Antibody variants against a putative Se/S carrier protein

Our target was a putative Se/S carrier protein-like domain-containing protein from Eubacteriales, possibly a single domain of it. The site consisted of a helix bearing histidines and aliphatic side chains, with a largely hydrophobic patch on one side and a charged loop on the other.

Target sequence: MKKYVLSFNSTHHAILAEGVFKSEAIEYKMIPTPRHVSLSCGLSIVFSKDDLDKVNKLIEEKKIEGEVFDY

The starting binder was an antibody Fv: VH: QVQLVQSGAEVKKPGSSVKVSCKASGGTSTVSATHWVRQAPGQGLEWMGEILPSFDYADYNQRFKGRVTITADESTSTAYMELSSLRSEDTAVYYCARLLLIDGKLVFDIWGQGTLVTVSS VL: DIVMTQTPLSLSVTPGQPASISCRSSQSLVTRNGNSNLHWYLQKPGQSPQLLIYEASNRASGVPDRFSGSGSGTDFTLKISRVEAEDVGVYYCMQLYQNPHTFGQGTKLEIK

The predicted pose of the binder on its target:
Amino acid sequence: MKKYVLSFNSTHHAILAEGVFKSEAIEYKMIPTPRHVSLSCGLSIVFSKDDLDKVNKLIEEKKIEGEVFDY
Amino acid sequence: QVQLVQSGAEVKKPGSSVKVSCKASGGTSTVSATHWVRQAPGQGLEWMGEILPSFDYADYNQRFKGRVTITADESTSTAYMELSSLRSEDTAVYYCARLLLIDGKLVFDIWGQGTLVTVSS
Amino acid sequence: DIVMTQTPLSLSVTPGQPASISCRSSQSLVTRNGNSNLHWYLQKPGQSPQLLIYEASNRASGVPDRFSGSGSGTDFTLKISRVEAEDVGVYYCMQLYQNPHTFGQGTKLEIK
Repeated sequence: MKKYVLSFNSTHHAILAEGVFKSEAIEYKMIPTPRHVSLSCGLSIVFSKDDLDKVNKLIEEKKIEGEVFDY
Repeated sequence: QVQLVQSGAEVKKPGSSVKVSCKASGGTSTVSATHWVRQAPGQGLEWMGEILPSFDYADYNQRFKGRVTITADESTSTAYMELSSLRSEDTAVYYCARLLLIDGKLVFDIWGQGTLVTVSS
Repeated sequence: DIVMTQTPLSLSVTPGQPASISCRSSQSLVTRNGNSNLHWYLQKPGQSPQLLIYEASNRASGVPDRFSGSGSGTDFTLKISRVEAEDVGVYYCMQLYQNPHTFGQGTKLEIK
């Protein structure tokens, strides 16, 4: 299954995003930020392609502050 | 009301280590992150690092060159900061601080009382 | 690292008069959401820092309305419309935009 990673500049953005993933019932796992991601927070969220459109919408609606990358 | 209570002042010799504790008590805080900030006499504030125990995650200011270790014990709501290979310039007040959720935003709002660590020969 | 530069480093103010403190960051602190990740703290003599202003312009609970914050991007200002004796201490701006988090040098406020 194709997966994506949501990465952040700081840990407080990651904490807030995880809270939104929980409230939206999106399956996810917290992981160390992959080496190909240059954002400064070492904590990222991996999730399934099935949820990509929903995650992108949450970012567009400014409910999540982060950037999506290929896993 | 949530309070952060730190361990007492310490006097240390150069080359030794110090471990400062920070215990959260009371209140309804939902923030799991604990940060450490120090202040040398007559100087400003310097961020040392953070721990998010629920994610087994810690990050450090590289200015400390691997001398700092931050840990936590969730069962006692206590965070610890250990600074090794102490030098006289490590003499400072060491603060713990926690993020609080205010209007959907996380900010440093709760600070411990500070712990003076004096490093002298 | 984001460098935070405060001016002035010291203020001496007659009670009842206004005060203004500037904070400049070496890069933008505004995230995609439009949030300004810039906060202001006051450290009164002998005390721990306490939150005054969060997200550039929002007063923390219990902070008098004579305190206000403004700015965006890299330039931020803290204003006190009428300085009182209890306002004495050192003011710090702080960025929570990215790791490592950094503070300005501090601005010491004294009463004439």

HC and LC mark the binder's heavy and light chains, numbered sequentially rather than by an antibody scheme. All the structures and outcomes here came from computation, and none was measured at the bench.

At the outset, CDR-H2 lay across target Thr11, Ile15, Met30 and Leu43, while CDR-H3 and CDR-L3 met around target His12. CDR-L1 faced target Lys62 and Glu65. Each step made a pair of swaps in the best design so far, which we will call the reference, and was judged against it.

1. HC Leu52Asn with LC His101Pro ranked far worse. The leucine, in CDR-H2, had rested against target Thr11 and Ile15, whereas the CDR-L3 histidine only grazed target Ser10. The variant could not be placed reliably, so we had no new contacts to read. A polar amide may have suited that hydrophobic spot poorly, or proline may have distorted its loop.

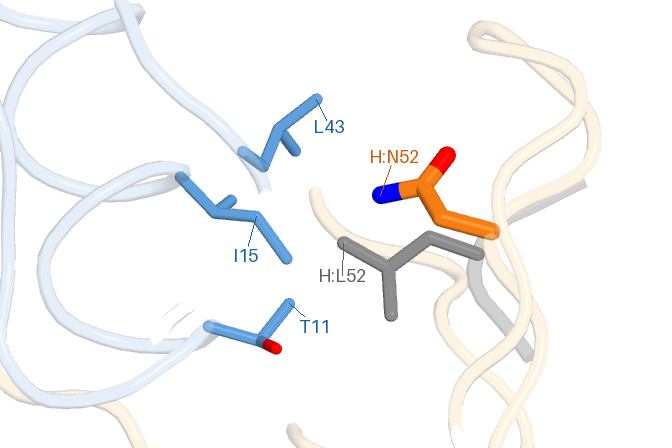
HC Leu52Asn beside target Thr11, Ile15 and Leu43, with the old side chain in gray, the new one in orange and target residues in blue. The close-ups each come from a single predicted structure, whose polar contacts are dashed; the description keeps to bonds found in a majority of the models.

2. HC Phe108Ile with LC Leu96Phe was predicted to bind far more tightly, and it became the reference. HC position 108, in CDR-H3, had no lasting contact with the target before or after. In CDR-L3, the phenylalanine lay against target His12 as the leucine had, and its backbone now hydrogen-bonded to that histidine. LC Asn99 also gained a main-chain hydrogen bond to the backbone of target Asn9. An aromatic ring plausibly fitted the histidine better, though the HC swap could have helped indirectly.

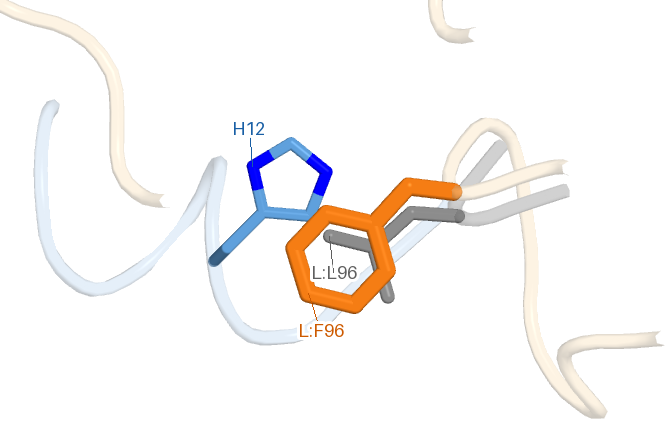
LC Leu96Phe next to target His12.

3. HC Gly104Ser and HC Leu106Arg, both in CDR-H3, were predicted to be severely damaging. The leucine had covered target His12, Ile15 and Leu16, and the glycine had brushed Leu16; neither replacement held a steady contact. HC Leu101 came against target His12, but LC Phe96 lost its backbone bond there. A long, charged side chain was probably a poor match for this greasy face of the helix.

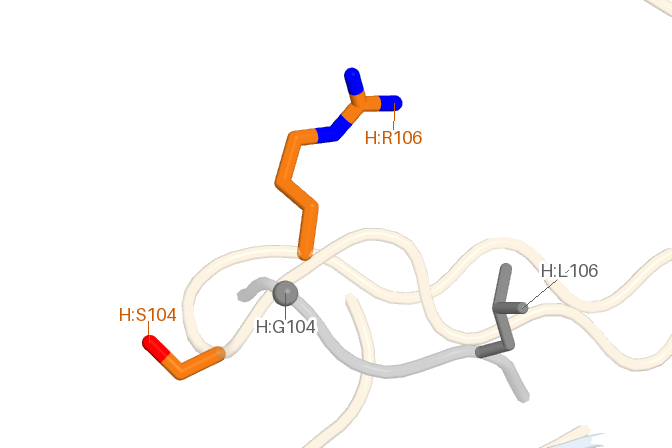
HC Leu106Arg and HC Gly104Ser, with the old binder superimposed on the new pose and no target residues drawn.

4. Combining HC Glu50Leu with LC Phe96Asp gave a design that ranked far worse. In CDR-H2, leucine still touched target Thr11 but could not supply the glutamate's hydrogen bond. The aspartate bonded to target His12 and, through its backbone, to target Ser10. Elsewhere, LC Asn99 gained a bond to target Thr11, and LC Asn33 lost its backbone bond to target Glu65. The new polar contacts apparently could not make up for the glutamate, the ring, or both.

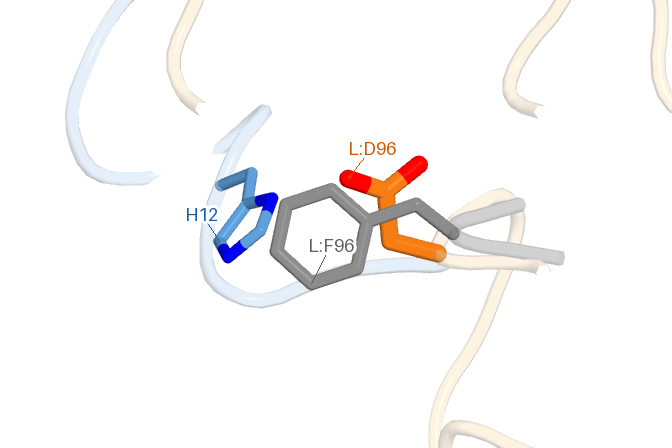
LC Phe96Asp next to target His12.

5. HC Tyr57Leu and LC Phe96Met were predicted to weaken binding. The CDR-H2 tyrosine had hydrogen-bonded to the backbone of target Gly42; leucine merely leaned on target Pro32 and Leu43, leaving that bond to HC Asp59. Methionine gave up target His12 for a backbone bond to Ser10, although LC Asn37 picked up the histidine. HC Phe55 also parted from target Leu43. Flexible aliphatic chains seemed imperfect substitutes for one or both flat rings.

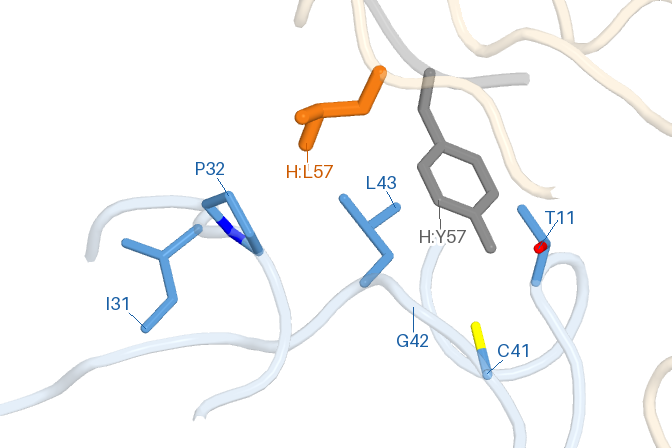
HC Tyr57Leu among target Thr11, Pro32, Gly42 and Leu43.

6. With LC Arg32Leu and LC Tyr97Val, the design ranked worse. In CDR-L1, leucine kept the backbone bond to target Glu65 and lay against Gly66, but lost the arginine's hydrogen bond to that glycine's backbone. The CDR-L3 valine, like the tyrosine, only skimmed target Asn9, Ser10 and His13. New bonds from LC Thr31 and LC Asn33 did not rescue the pair, perhaps because the arginine's long polar reach mattered more.

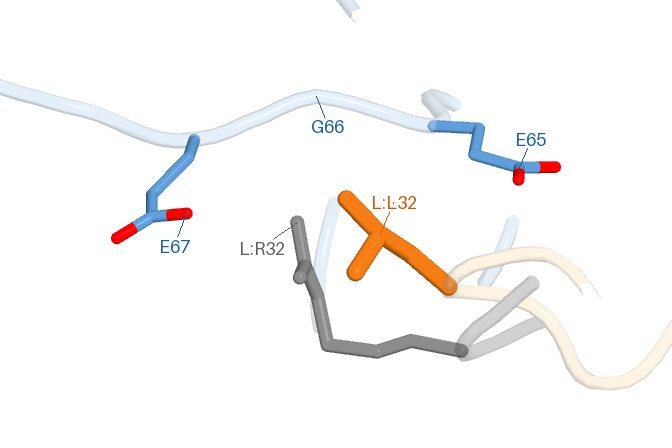
LC Arg32Leu alongside target Glu65, Gly66 and Glu67.

7. HC Leu101Phe with LC Asn33Asp was predicted to be advantageous, and both swaps were carried forward. In CDR-H3, the leucine had scarcely reached target Leu16, whereas the larger phenylalanine settled against it. The CDR-L1 aspartate stayed on target Lys62 but lost the backbone bond to Glu65, which LC Arg32 now leaned on. Fuller hydrophobic cover and a negative charge beside a lysine were both reasonable explanations, and we could not separate them.

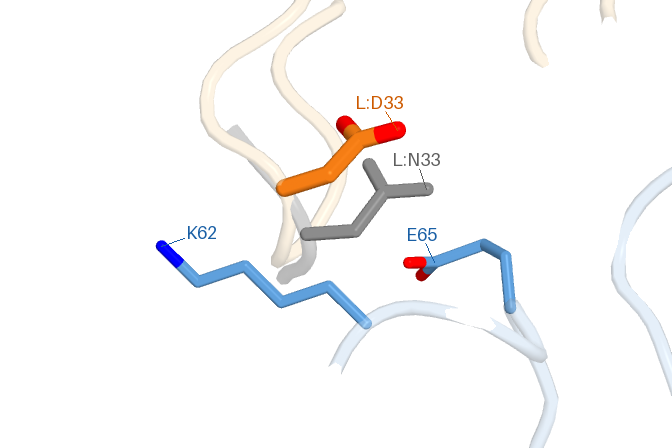
LC Asn33Asp with target Lys62 and Glu65.

8. HC Glu50Leu together with HC Phe55Asn ranked far worse. In the reference, the glutamate hydrogen-bonded to target Thr11, and the CDR-H2 phenylalanine spread over target Glu18, Met30 and Leu43. No trustworthy arrangement emerged for the variant. Removing a hydrogen-bond acceptor and a broad nonpolar surface together probably left this loop with too little to hold.

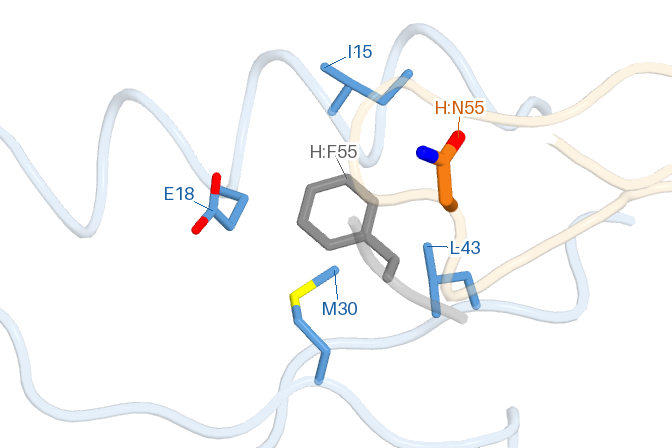
HC Phe55Asn, overlaid on the earlier design's pose, with target Ile15, Glu18, Met30 and Leu43.

9. LC Thr31His and LC Tyr97Lys were predicted to weaken binding greatly. The CDR-L1 histidine sat against target Glu65 just as the threonine had, and the lysine kept the tyrosine's glancing approach to target Asn9, Ser10 and His13. The contacts did not explain this result.

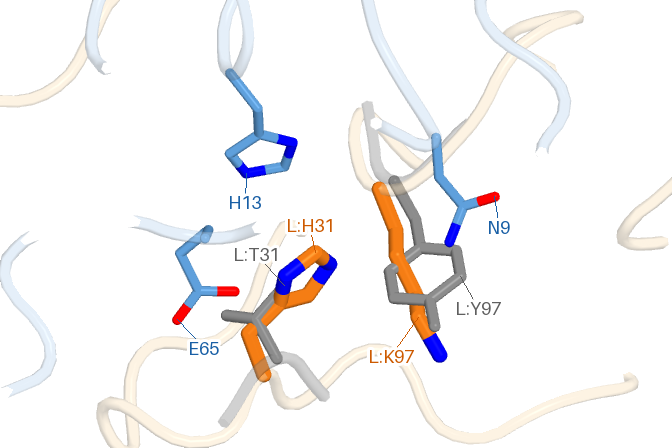
LC Thr31His and LC Tyr97Lys near target Asn9, His13 and Glu65.

10. The variant carrying HC Leu52Thr and HC Tyr57Lys was predicted to bind much more weakly. Threonine preserved the contact with target Ile15, though it brought a hydroxyl to a nonpolar neighbour. Lysine retained target Leu43 but let go of Thr11 and Gly42, whose backbone bonded to HC Asp59 instead. The missing tyrosine was the more visible loss, but either swap may have contributed.

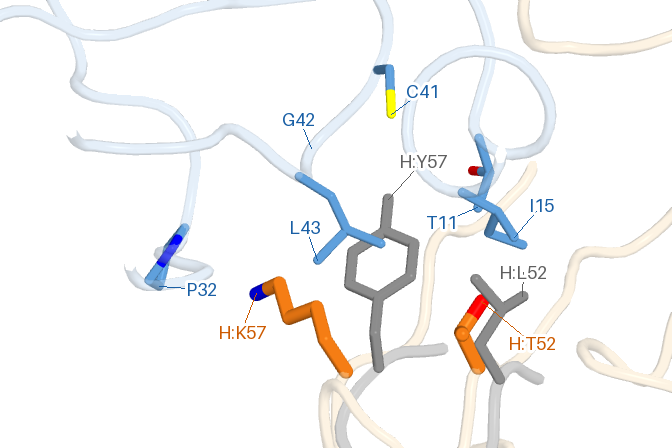
HC Tyr57Lys and HC Leu52Thr with target Thr11, Ile15, Gly42 and Leu43.

11. HC Glu50Lys with HC Leu52Phe ranked far worse. These swaps reversed the charge next to target Thr11 and enlarged the side chain next to target Ile15. The modelled complex was too uncertain to interpret, so a lost hydrogen bond and crowding against the helix remained conjectures.

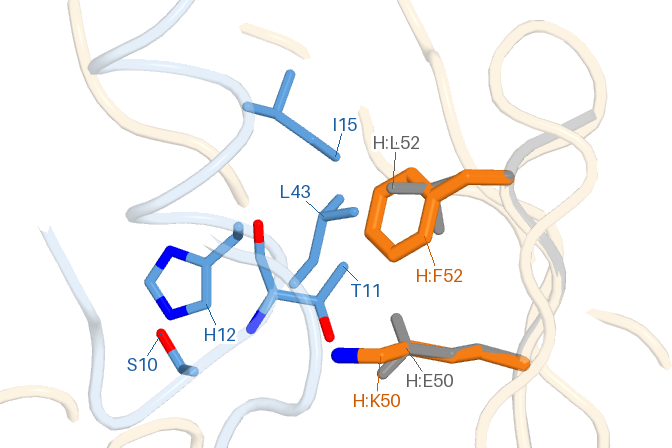
HC Leu52Phe and HC Glu50Lys, overlaid on the earlier design's pose, with target Thr11, His12, Ile15 and Leu43.

12. HC Leu52Val and LC Thr31Leu were predicted to strengthen binding, and this variant took over as the reference. Valine maintained the contact with target Ile15 using a smaller, wholly nonpolar side chain. The LC leucine stayed against target Glu65 and extended to His13, while LC Asn37 gained a hydrogen bond to target His12. Bridging the target's helix and loop may have been the benefit, although a neater fit by valine was also possible.

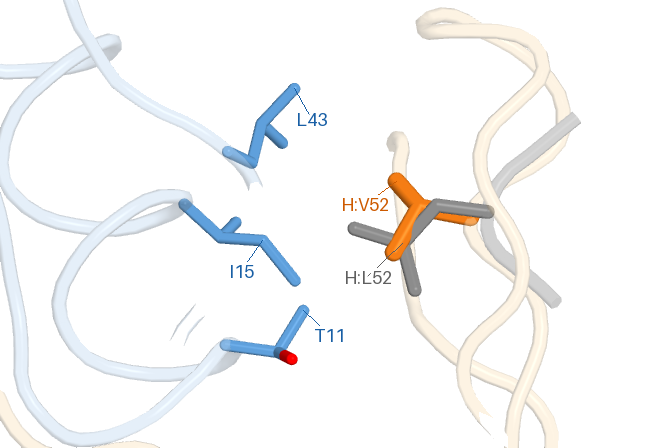
HC Leu52Val beside target Thr11, Ile15 and Leu43.

13. HC Leu106Ile paired with LC Arg32Ser was predicted to be highly damaging. Isoleucine met target His12, Ile15 and Leu16, as leucine had. Serine hydrogen-bonded to target Lys62 and Glu65, but lacked the arginine's packing against Ile59 and Glu65 and its bond to the Gly66 backbone. That suggested serine was too short, without excluding a cost from isoleucine's different branching.

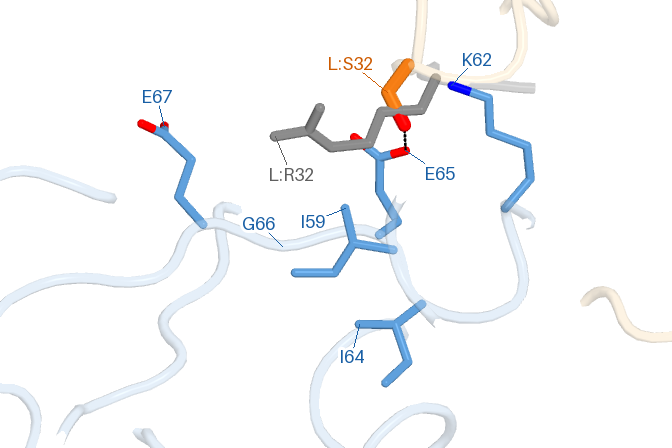
LC Arg32Ser among target Ile59, Lys62, Glu65 and Gly66.

14. After LC Leu31Asn and LC Gln98Tyr, the design ranked worse. Asparagine stayed on target Glu65 and traded packing against His13 for a hydrogen bond. The CDR-L3 tyrosine kept the glutamine's contact with target Asn9 and added Ser40, and LC Tyr97 also engaged Asn9. However, HC Phe55 left target Ile15, HC Tyr57 left target Thr11, and LC Asn99 lost its bond to that threonine's backbone. Gains at the rim may have come at the expense of the centre.

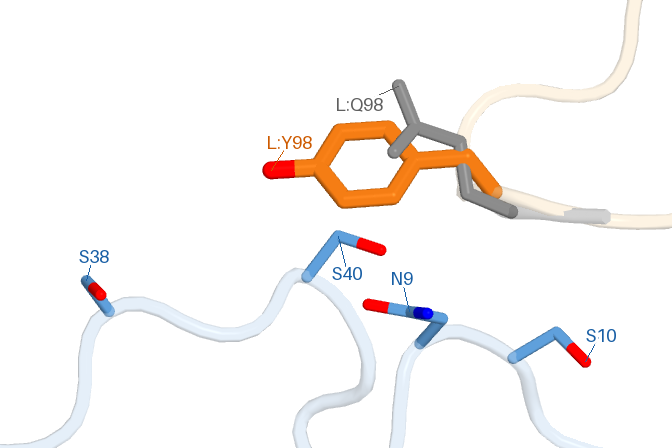
LC Gln98Tyr near target Asn9, Ser10, Ser38 and Ser40.

15. LC Arg32Ile with LC Asn99Ser was predicted to bind far more weakly. Isoleucine held on to target Glu65 but no longer engaged Ile59 or Gly66. In CDR-L3, serine preserved the main-chain pairing with target Asn9, while the asparagine's bonds to Thr11 and Ser40 disappeared. Both replacements were shorter, and lost reach in either loop could have accounted for the drop.

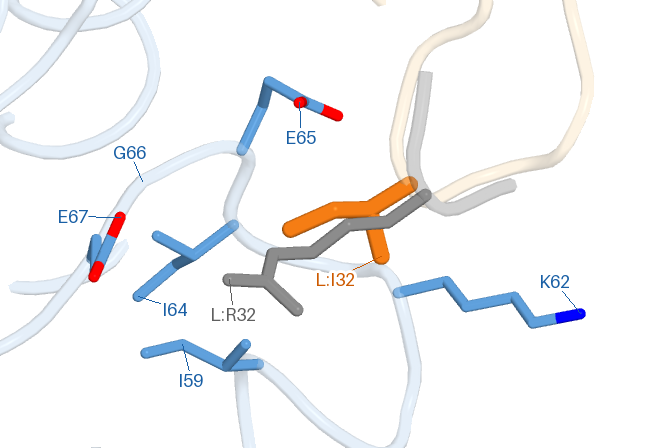
LC Arg32Ile among target Ile59, Lys62, Glu65 and Gly66.

16. HC Val52Tyr and HC Gly104Val ranked far worse. Tyrosine kept target Ile15 and added Thr11, and the new valine, like the glycine, hardly met target Leu16. The contacts offered no clear cause. The ring may have been too bulky, or CDR-H3 may have needed glycine's backbone freedom.

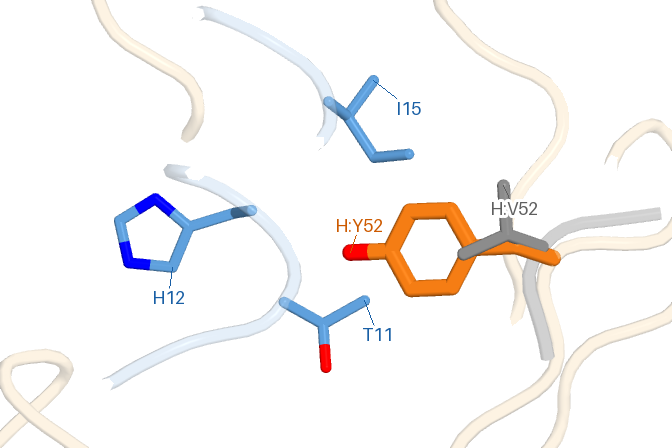
HC Val52Tyr beside target Thr11, His12 and Ile15.

17. HC Tyr57Arg with LC Leu31Asp was predicted to be damaging. Arginine reproduced the bond to the target Gly42 backbone and the contact with Leu43, but not the ring's packing against Thr11 and Gly42. Aspartate hydrogen-bonded to target His13, yet placed its negative charge close to target Glu65. LC Asn99 also lost its bonds to target Thr11. Repulsion and thinner packing were both plausible costs.

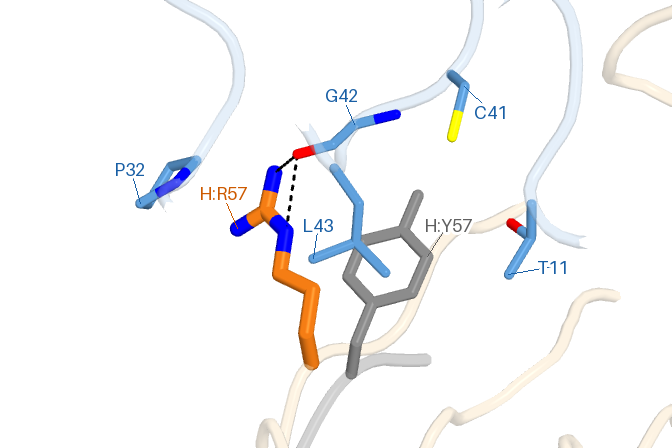
HC Tyr57Arg among target Thr11, Pro32, Gly42 and Leu43.

The best design overall was the reference from step 12. It carried HC Leu52Val, Leu101Phe and Phe108Ile, together with LC Thr31Leu, Asn33Asp and Leu96Phe. It ranked far better than the start, and its interface was predicted with confidence.

Its sequence was: VH: QVQLVQSGAEVKKPGSSVKVSCKASGGTSTVSATHWVRQAPGQGLEWMGEIVPSFDYADYNQRFKGRVTITADESTSTAYMELSSLRSEDTAVYYCARLLFIDGKLVIDIWGQGTLVTVSS VL: DIVMTQTPLSLSVTPGQPASISCRSSQSLVLRDGNSNLHWYLQKPGQSPQLLIYEASNRASGVPDRFSGSGSGTDFTLKISRVEAEDVGVYYCMQFYQNPHTFGQGTKLEIK

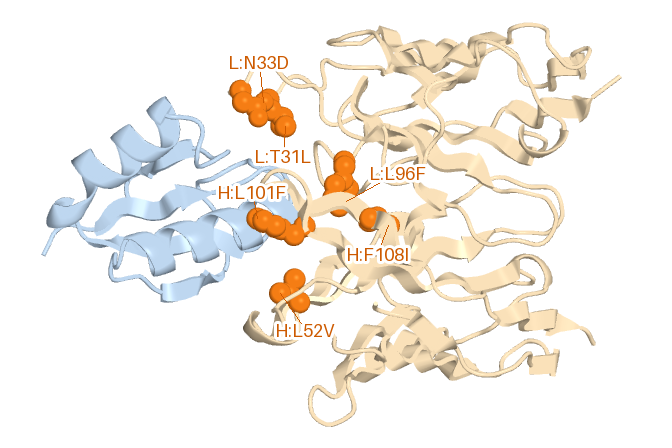
The whole final complex, with the target in pale blue, the binder in pale orange and side chains that differ from the start as orange spheres.

So what did this target want from a binder? Because the swaps came in pairs, each preference remained an inference. Over the target's helix, the predictions favored hydrophobic cover: LC Phe96 on His12, HC Phe101 on Leu16, HC Leu106 across both and Ile15, and a modest aliphatic residue such as HC Val52 on Ile15. On the patch around target Met30, Gly42 and Leu43, they favored the aromatic HC Phe55 and HC Tyr57. Target Thr11 was best served by hydrogen-bonding partners, HC Glu50 and LC Asn99. Along the target's charged loop, the preferred set was a nonpolar LC Leu31 between His13 and Glu65, a long LC Arg32 reaching Ile59 and Gly66, and an acidic LC Asp33 beside Lys62.

The predictions disfavored designs with charged residues replacing the hydrophobic cover, polar or aromatic residues at HC position 52, substitutes for HC Glu50, Tyr57 or Gly104, shorter side chains at LC position 32, or an acid at LC position 31 next to target Glu65. An added hydrogen bond was seldom enough when established packing was lost along the way.